Redesigning a nanobody against the type II transport protein GspH, one swap at a time

Target, GspH from Acinetobacter stercoris (possibly one domain of it): MYRQEMNKIYQTIKHDIVFAKINALSQHQNIIICPSENFLICENNYWHKGMLIFVDKNMNKERDSTEKILLSSKTNLKYGTLIWKGFGNDQVLRFRSDNGLPLDSNGTFHYSAKDPDYSLNIYVSRMAQTRFEKTGK

Starting nanobody: QVQLAESGGGLVQPGGSLRLSCSASGGISKFKVMGWYRQAPGKQRELVASILVDDPSLTNYADSVKGRFTISRDNVEKRVYLEMNNLKPEDTAVYYCNARKSSNRYWGQGTQVTVSS

GspH proteins are minor pseudopilins of the type II secretion system. Everything below, structures and outcomes alike, is computed from how a model rates the interface; nothing has been measured. Residues are numbered sequentially along each chain shown, so nanobody numbers may differ from standard antibody schemes.

The site is mostly loop. One stretch of the target, Glu37 to Asn44 with Tyr46 just beyond, mixes acidic, polar and greasy side chains. Arg63, Asp64 and Ser65 form a second patch, and Lys74 sits on a strand. In the starting model, the nanobody's Arg100 and Arg105 pair with the target's acids, Glu43 for the first and both Glu37 and Glu43 for the second. Val33 lies against Asn38, Leu40 and Ile41, while Lys32 touches Ile41 and pairs with Glu62. In CDR2, Ser50 hydrogen-bonds to the backbone of Asn38, and Leu52, Asp55 and Leu58 rest on Ser65. Framework residue Asp63 pairs with Lys74.

Each mutant is compared with the reference, the best design so far, which at first is the starting nanobody.

What happens when a CDR2 leucine takes its isomer's shape, Leu52→Ile?

Result: The mutant is less likely to bind, by the model, and the reference stays as it was. Leu52 rests on the target's Ser65, but the model cannot place Ile52 with confidence. The two side chains match in size and greasiness, so the difference probably lies in shape, isoleucine being branched closer to the backbone.

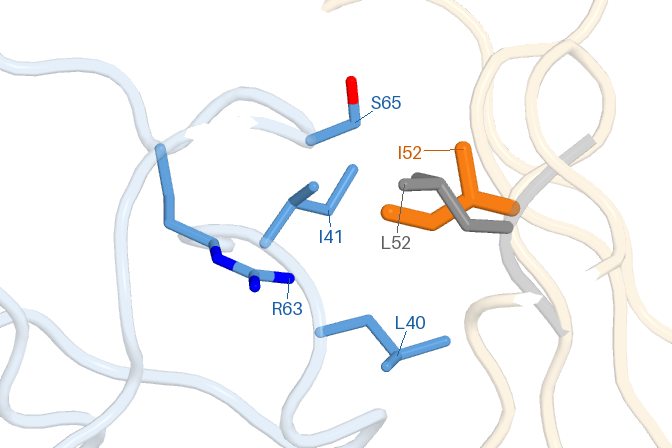
Leu52→Ile, with the old side chain in gray, the new one in orange, and the target's Leu40, Ile41, Arg63 and Ser65 in blue. In every panel, a dashed line is a polar contact in that particular model; the text counts only contacts that most of the models share.

Near the end of CDR2, does it matter if a threonine loses its methyl group, Thr59→Ser?

Result: By the model, this mutant is about as likely to bind as the reference, which is kept. Thr59 only grazes the target's Leu40, and Ser59 does the same. Neighboring Asn60 loses its contact with Leu40, at no visible cost. A residue so lightly engaged probably has little to lose from a small trim.

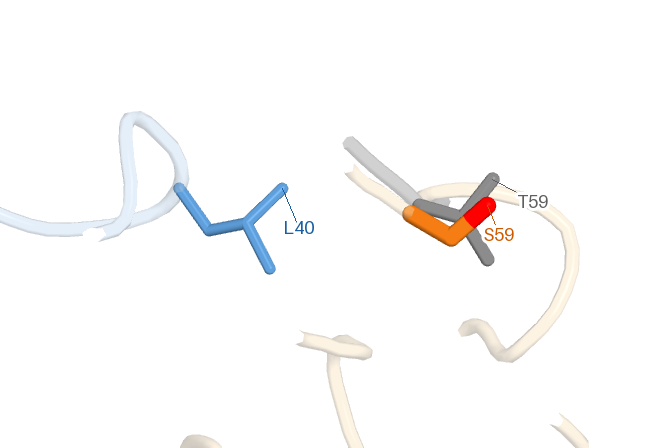
Thr59→Ser, shown beside the target's Leu40.

What does a larger polar side chain do at the start of CDR2, in Ser50→Asn?

Result: Binding becomes less likely, by the model, so Ser50 stays. Ser50 hydrogen-bonds to the backbone of the target's Asn38, whereas Asn50 has no position the model trusts. Asparagine can also hydrogen-bond, so polarity alone doesn't explain the drop; its extra bulk may be the trouble.

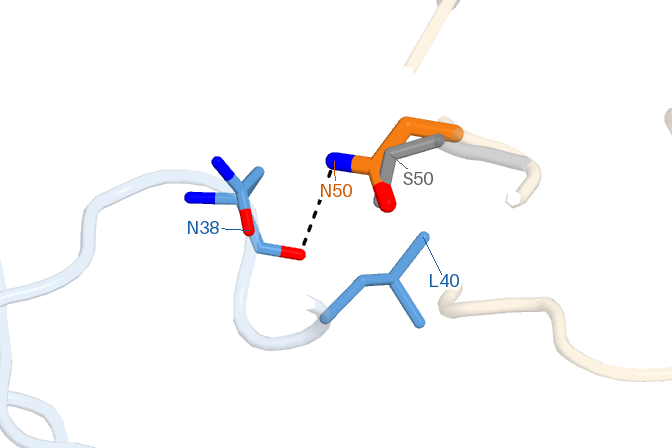
Ser50→Asn, with the target's Asn38 and Leu40.

Next door, can one greasy side chain stand in for another, Ile51→Leu?

Result: The model sees no real difference in how likely the mutant is to bind, and the reference is unchanged. Ile51 makes only a marginal contact with the target's Leu40, and so does Leu51. With size and greasiness preserved, there is little here to shift the prediction.

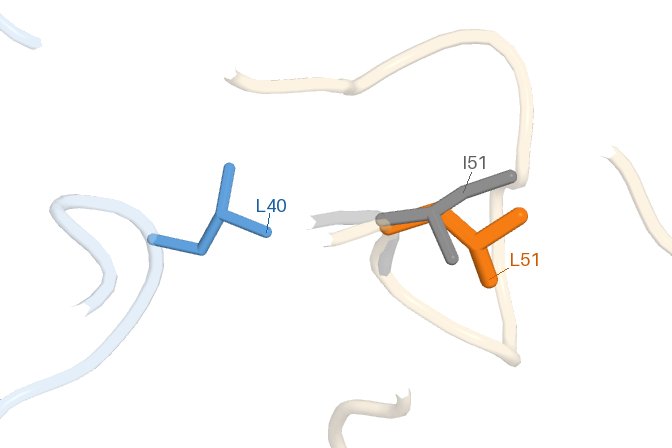
Ile51→Leu, beside the target's Leu40.

In CDR3, what follows from a longer polar side chain, Ser103→Gln?

Result: The mutant is more likely to bind, by the model, and Gln103 is carried into the reference. Ser103 has no steady contact with the target. Gln103 lies against the target's Asn44 and hydrogen-bonds to its backbone. The likely reason is that glutamine is long enough to reach Asn44 and polar enough to bond with it.

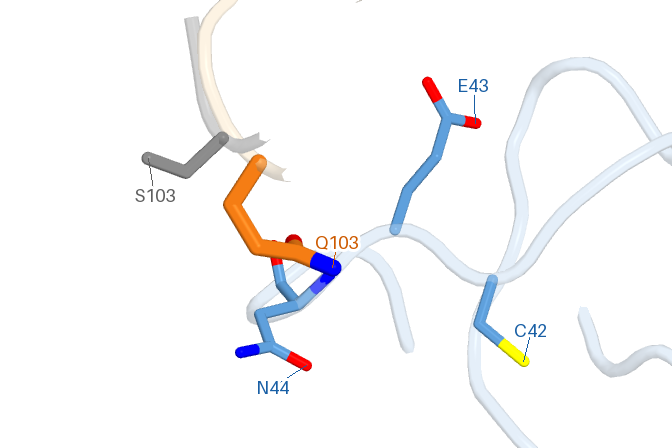
Ser103→Gln, with the target's Cys42, Glu43 and Asn44.

Back at position 50, how does a greasy side chain fare, Ser50→Leu?

Result: This mutant is far less likely to bind, by the model, and Ser50 remains. The hydrogen bond to the backbone of the target's Asn38 goes, and the model finds no reliable place for Leu50. Leucine is both bulkier than serine and unable to hydrogen-bond through its side chain; either property could hurt, and this swap can't separate them.

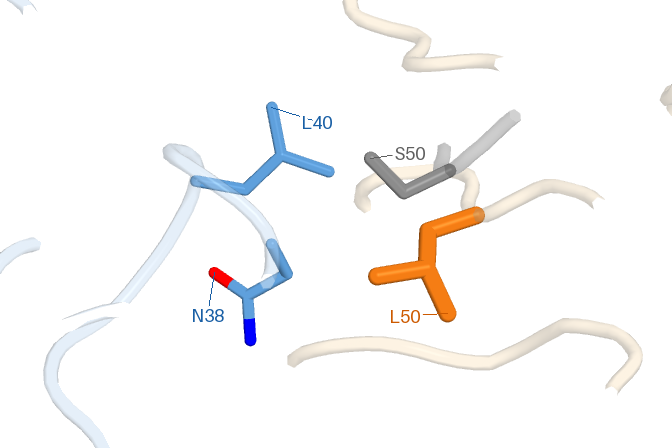
Ser50→Leu, with the target's Asn38 and Leu40.

In CDR2, what if an acid keeps its charge but gains length, Asp54→Glu?

Result: Binding is more likely, by the model, and Glu54 joins Gln103 in the reference. Asp54 makes no steady contact, while Glu54 rests on the target's Ser65 and hydrogen-bonds to both its side chain and its backbone. Elsewhere, the nanobody's Tyr37 gives up its hydrogen bond to the target's Glu37. Since the charge is unchanged, the added reach is the probable benefit.

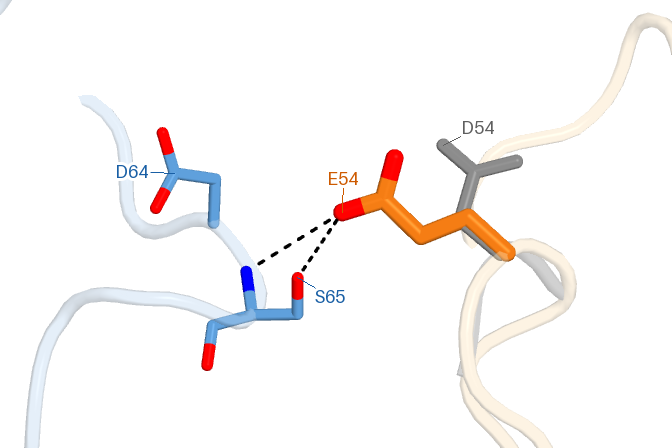
Asp54→Glu, with the target's Asp64 and Ser65.

Could an aromatic ring serve at the CDR3 position that now holds glutamine, Gln103→Phe?

Result: The mutant is less likely to bind, by the model, so Gln103 stays. Phe103 merely brushes the target's Asn44, losing the hydrogen bond to its backbone and most of the packing. Tyr37 regains its hydrogen bond to the target's Glu37, but that doesn't rescue the prediction. Phenylalanine's side chain can't replace glutamine's polar one, which probably matters beside an asparagine.

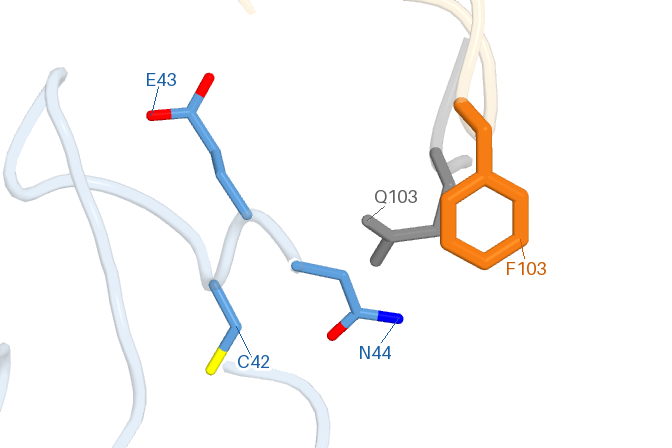
Gln103→Phe, with the target's Cys42, Glu43 and Asn44.

Also in CDR3, can one basic residue replace another, Arg100→Lys?

Result: The two are about equally likely to bind, by the model, and the reference keeps Arg100. Lys100 holds the salt bridge with the target's Glu43 and adds contact with Ile41, though the nanobody's Lys32 loses its own hold on Ile41. Tyr37 again bonds to Glu37. Positive charge is what both side chains offer the acid, and that may be enough.

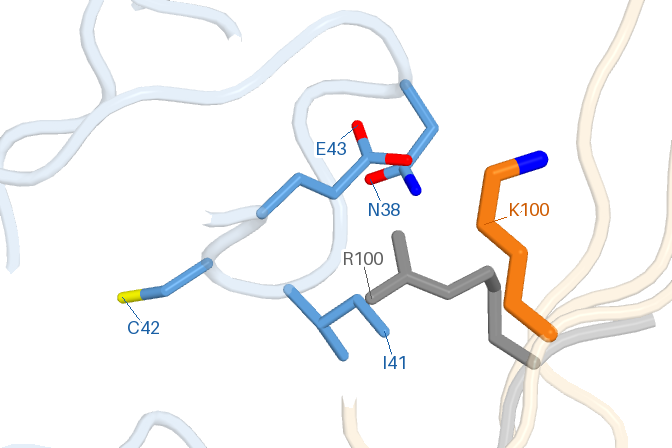
Arg100→Lys, with the target's Asn38, Ile41, Cys42 and Glu43.

What does a large aromatic side chain do in CDR2, in Asp55→Tyr?

Result: By the model, binding is less likely, and Asp55 is retained. In the current reference Asp55 only skims the target's Ser65. Tyr55 settles firmly on that serine, yet Leu52 loses its packing there and Glu54 loses both its hydrogen bonds. The bulky newcomer seems to claim a small residue that its neighbors were already using.

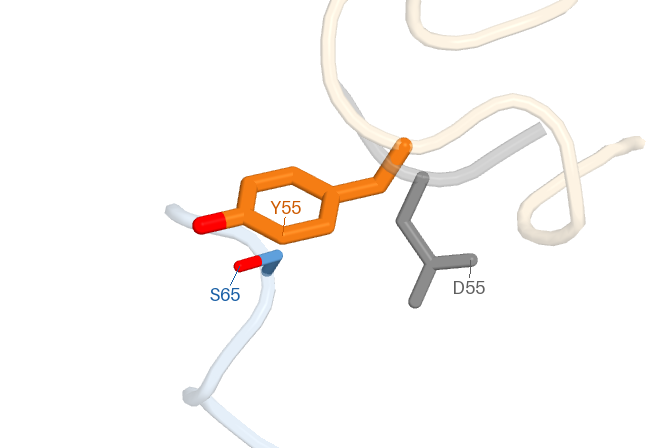
Asp55→Tyr, beside the target's Ser65.

At position 52, what does a rigid residue do, Leu52→Pro?

Result: The mutant is far less likely to bind, by the model, and Leu52 stays. Its packing against the target's Ser65 is gone, and Pro52 can't be placed with confidence. Proline is smaller than leucine and stiffens the backbone, so it may disturb the loop as well as remove a contact.

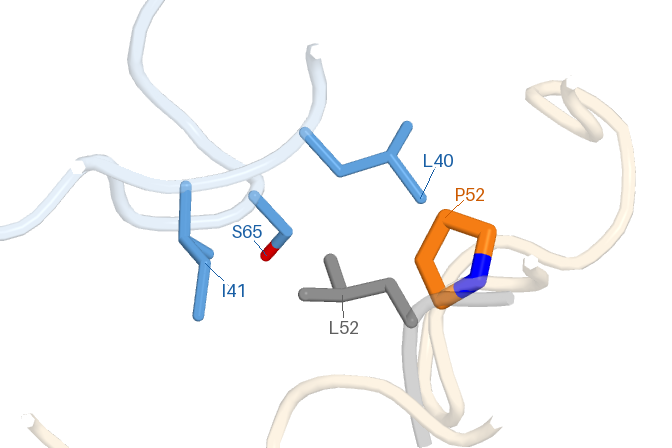
Leu52→Pro, with the target's Leu40, Ile41 and Ser65.

In CDR1, what if a lysine gives up its charge but stays polar, Lys32→Gln?

Result: This mutant is less likely to bind, by the model, and Lys32 is kept. Both side chains lie against the target's Ile41, but Gln32 lacks the hydrogen bond that Lys32 makes to the backbone of Arg63. Glu54 also loses its bond to the backbone of Ser65, while Tyr37 regains one to Glu37. Losing lysine's positive charge near an acidic stretch of target may contribute.

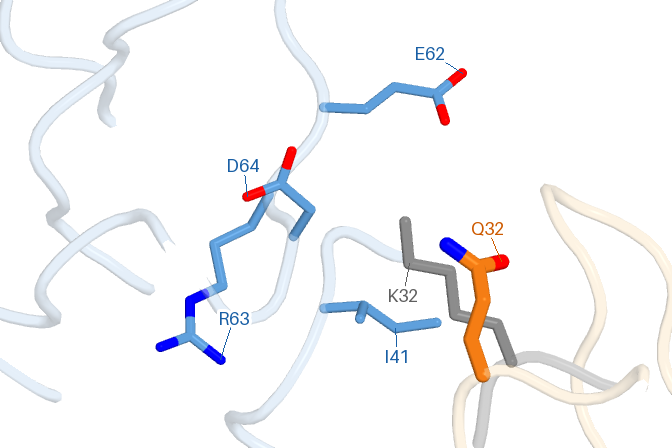
Lys32→Gln, with the target's Ile41, Glu62, Arg63 and Asp64.

What if position 50 has no side chain at all, Ser50→Gly?

Result: The model rates the mutant about as likely to bind as the reference, which keeps Ser50. Gly50 drops the hydrogen bond to the backbone of the target's Asn38 and only grazes Leu40, and Val33 loses its packing on Asn38. Tyr37 gains its bond to Glu37, which might offset some of this. The serine's hydrogen bond seems dispensable, so small size looks like the more important feature here.

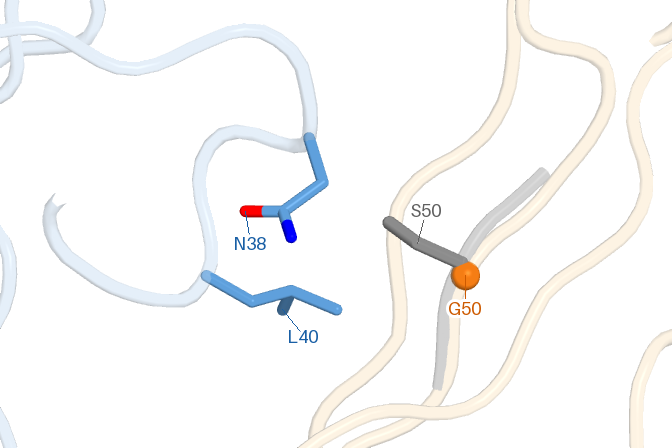
Ser50→Gly, with the target's Asn38 and Leu40.

Late in CDR2, what comes of trading grease for negative charge, Leu58→Glu?

Result: The mutant is more likely to bind, by the model, and Glu58 enters the reference. Leu58 packs on the target's Ser65; Glu58 leaves it and forms a salt bridge with Arg63 instead. Asp55 now packs on Ser65. Opposite charges attract, so pairing an acid with Arg63 is the natural explanation.

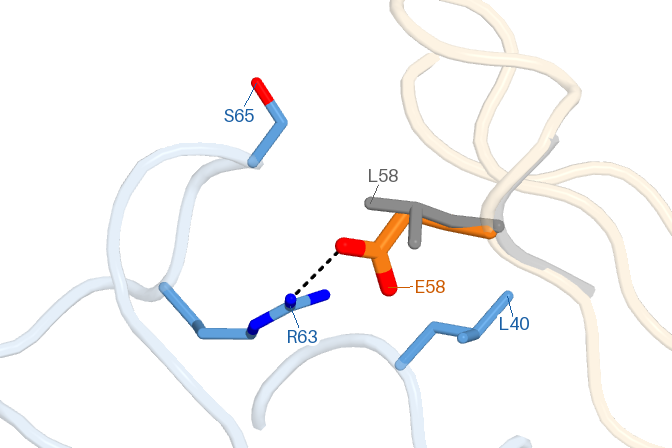
Leu58→Glu, with the target's Leu40, Arg63 and Ser65.

With Glu58 in place, does position 54 still need its long acid, Glu54→Ser?

Result: The mutant is about as likely to bind, by the model, and the reference keeps Glu54. Ser54 has no steady contact, so the packing and both hydrogen bonds to the target's Ser65 disappear without a clear penalty. The contacts don't explain this; perhaps they count for less in the present design.

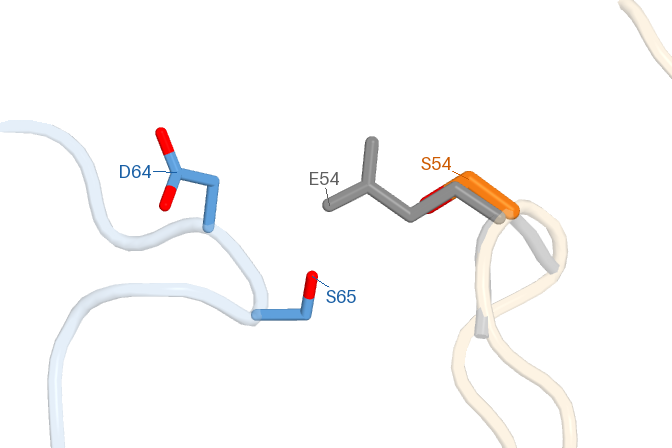
Glu54→Ser, with the target's Asp64 and Ser65.

The best design overall carries three swaps, Ser103→Gln, Asp54→Glu and Leu58→Glu. It is far more likely to bind than the starting nanobody, by the model, though confidence in the predicted interface is only moderate.

Final nanobody: QVQLAESGGGLVQPGGSLRLSCSASGGISKFKVMGWYRQAPGKQRELVASILVEDPSETNYADSVKGRFTISRDNVEKRVYLEMNNLKPEDTAVYYCNARKSQNRYWGQGTQVTVSS

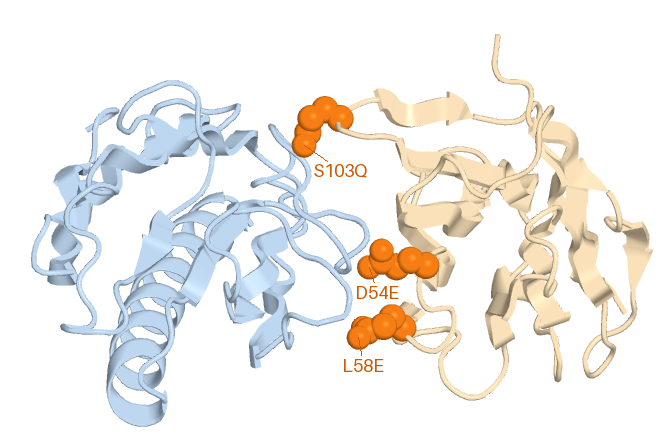
The whole final complex, with the target in pale blue, the nanobody in pale orange, and the side chains that differ from the start as orange spheres.

What does this target want from a binder? The predictions favor matching its charges. A basic residue at position 100 suits Glu43, and arginine and lysine serve equally well. An acid at 58 suits Arg63 better than leucine does. Lysine at 32 is preferred to glutamine, though other contacts shifted in that mutant too. Arg105 and Asp63 make salt bridges throughout the same picture, with Glu37 and Glu43 and with Lys74, but neither was tested by a swap.

Beside Asn44, position 103 favors a long polar side chain over a short one or an aromatic ring. Position 50 calls for something small: serine and glycine are equivalent, while asparagine and leucine both hurt. Leucine is the best of the three residues tried at 52, with isoleucine worse and proline much worse. Around Ser65, avoid a bulky aromatic at 55. Glutamate at 54 helped when it arrived, but serine later did as well, so its contacts are a bonus rather than a requirement. Positions 51 and 59, which barely meet the target, tolerate the conservative swaps tried there.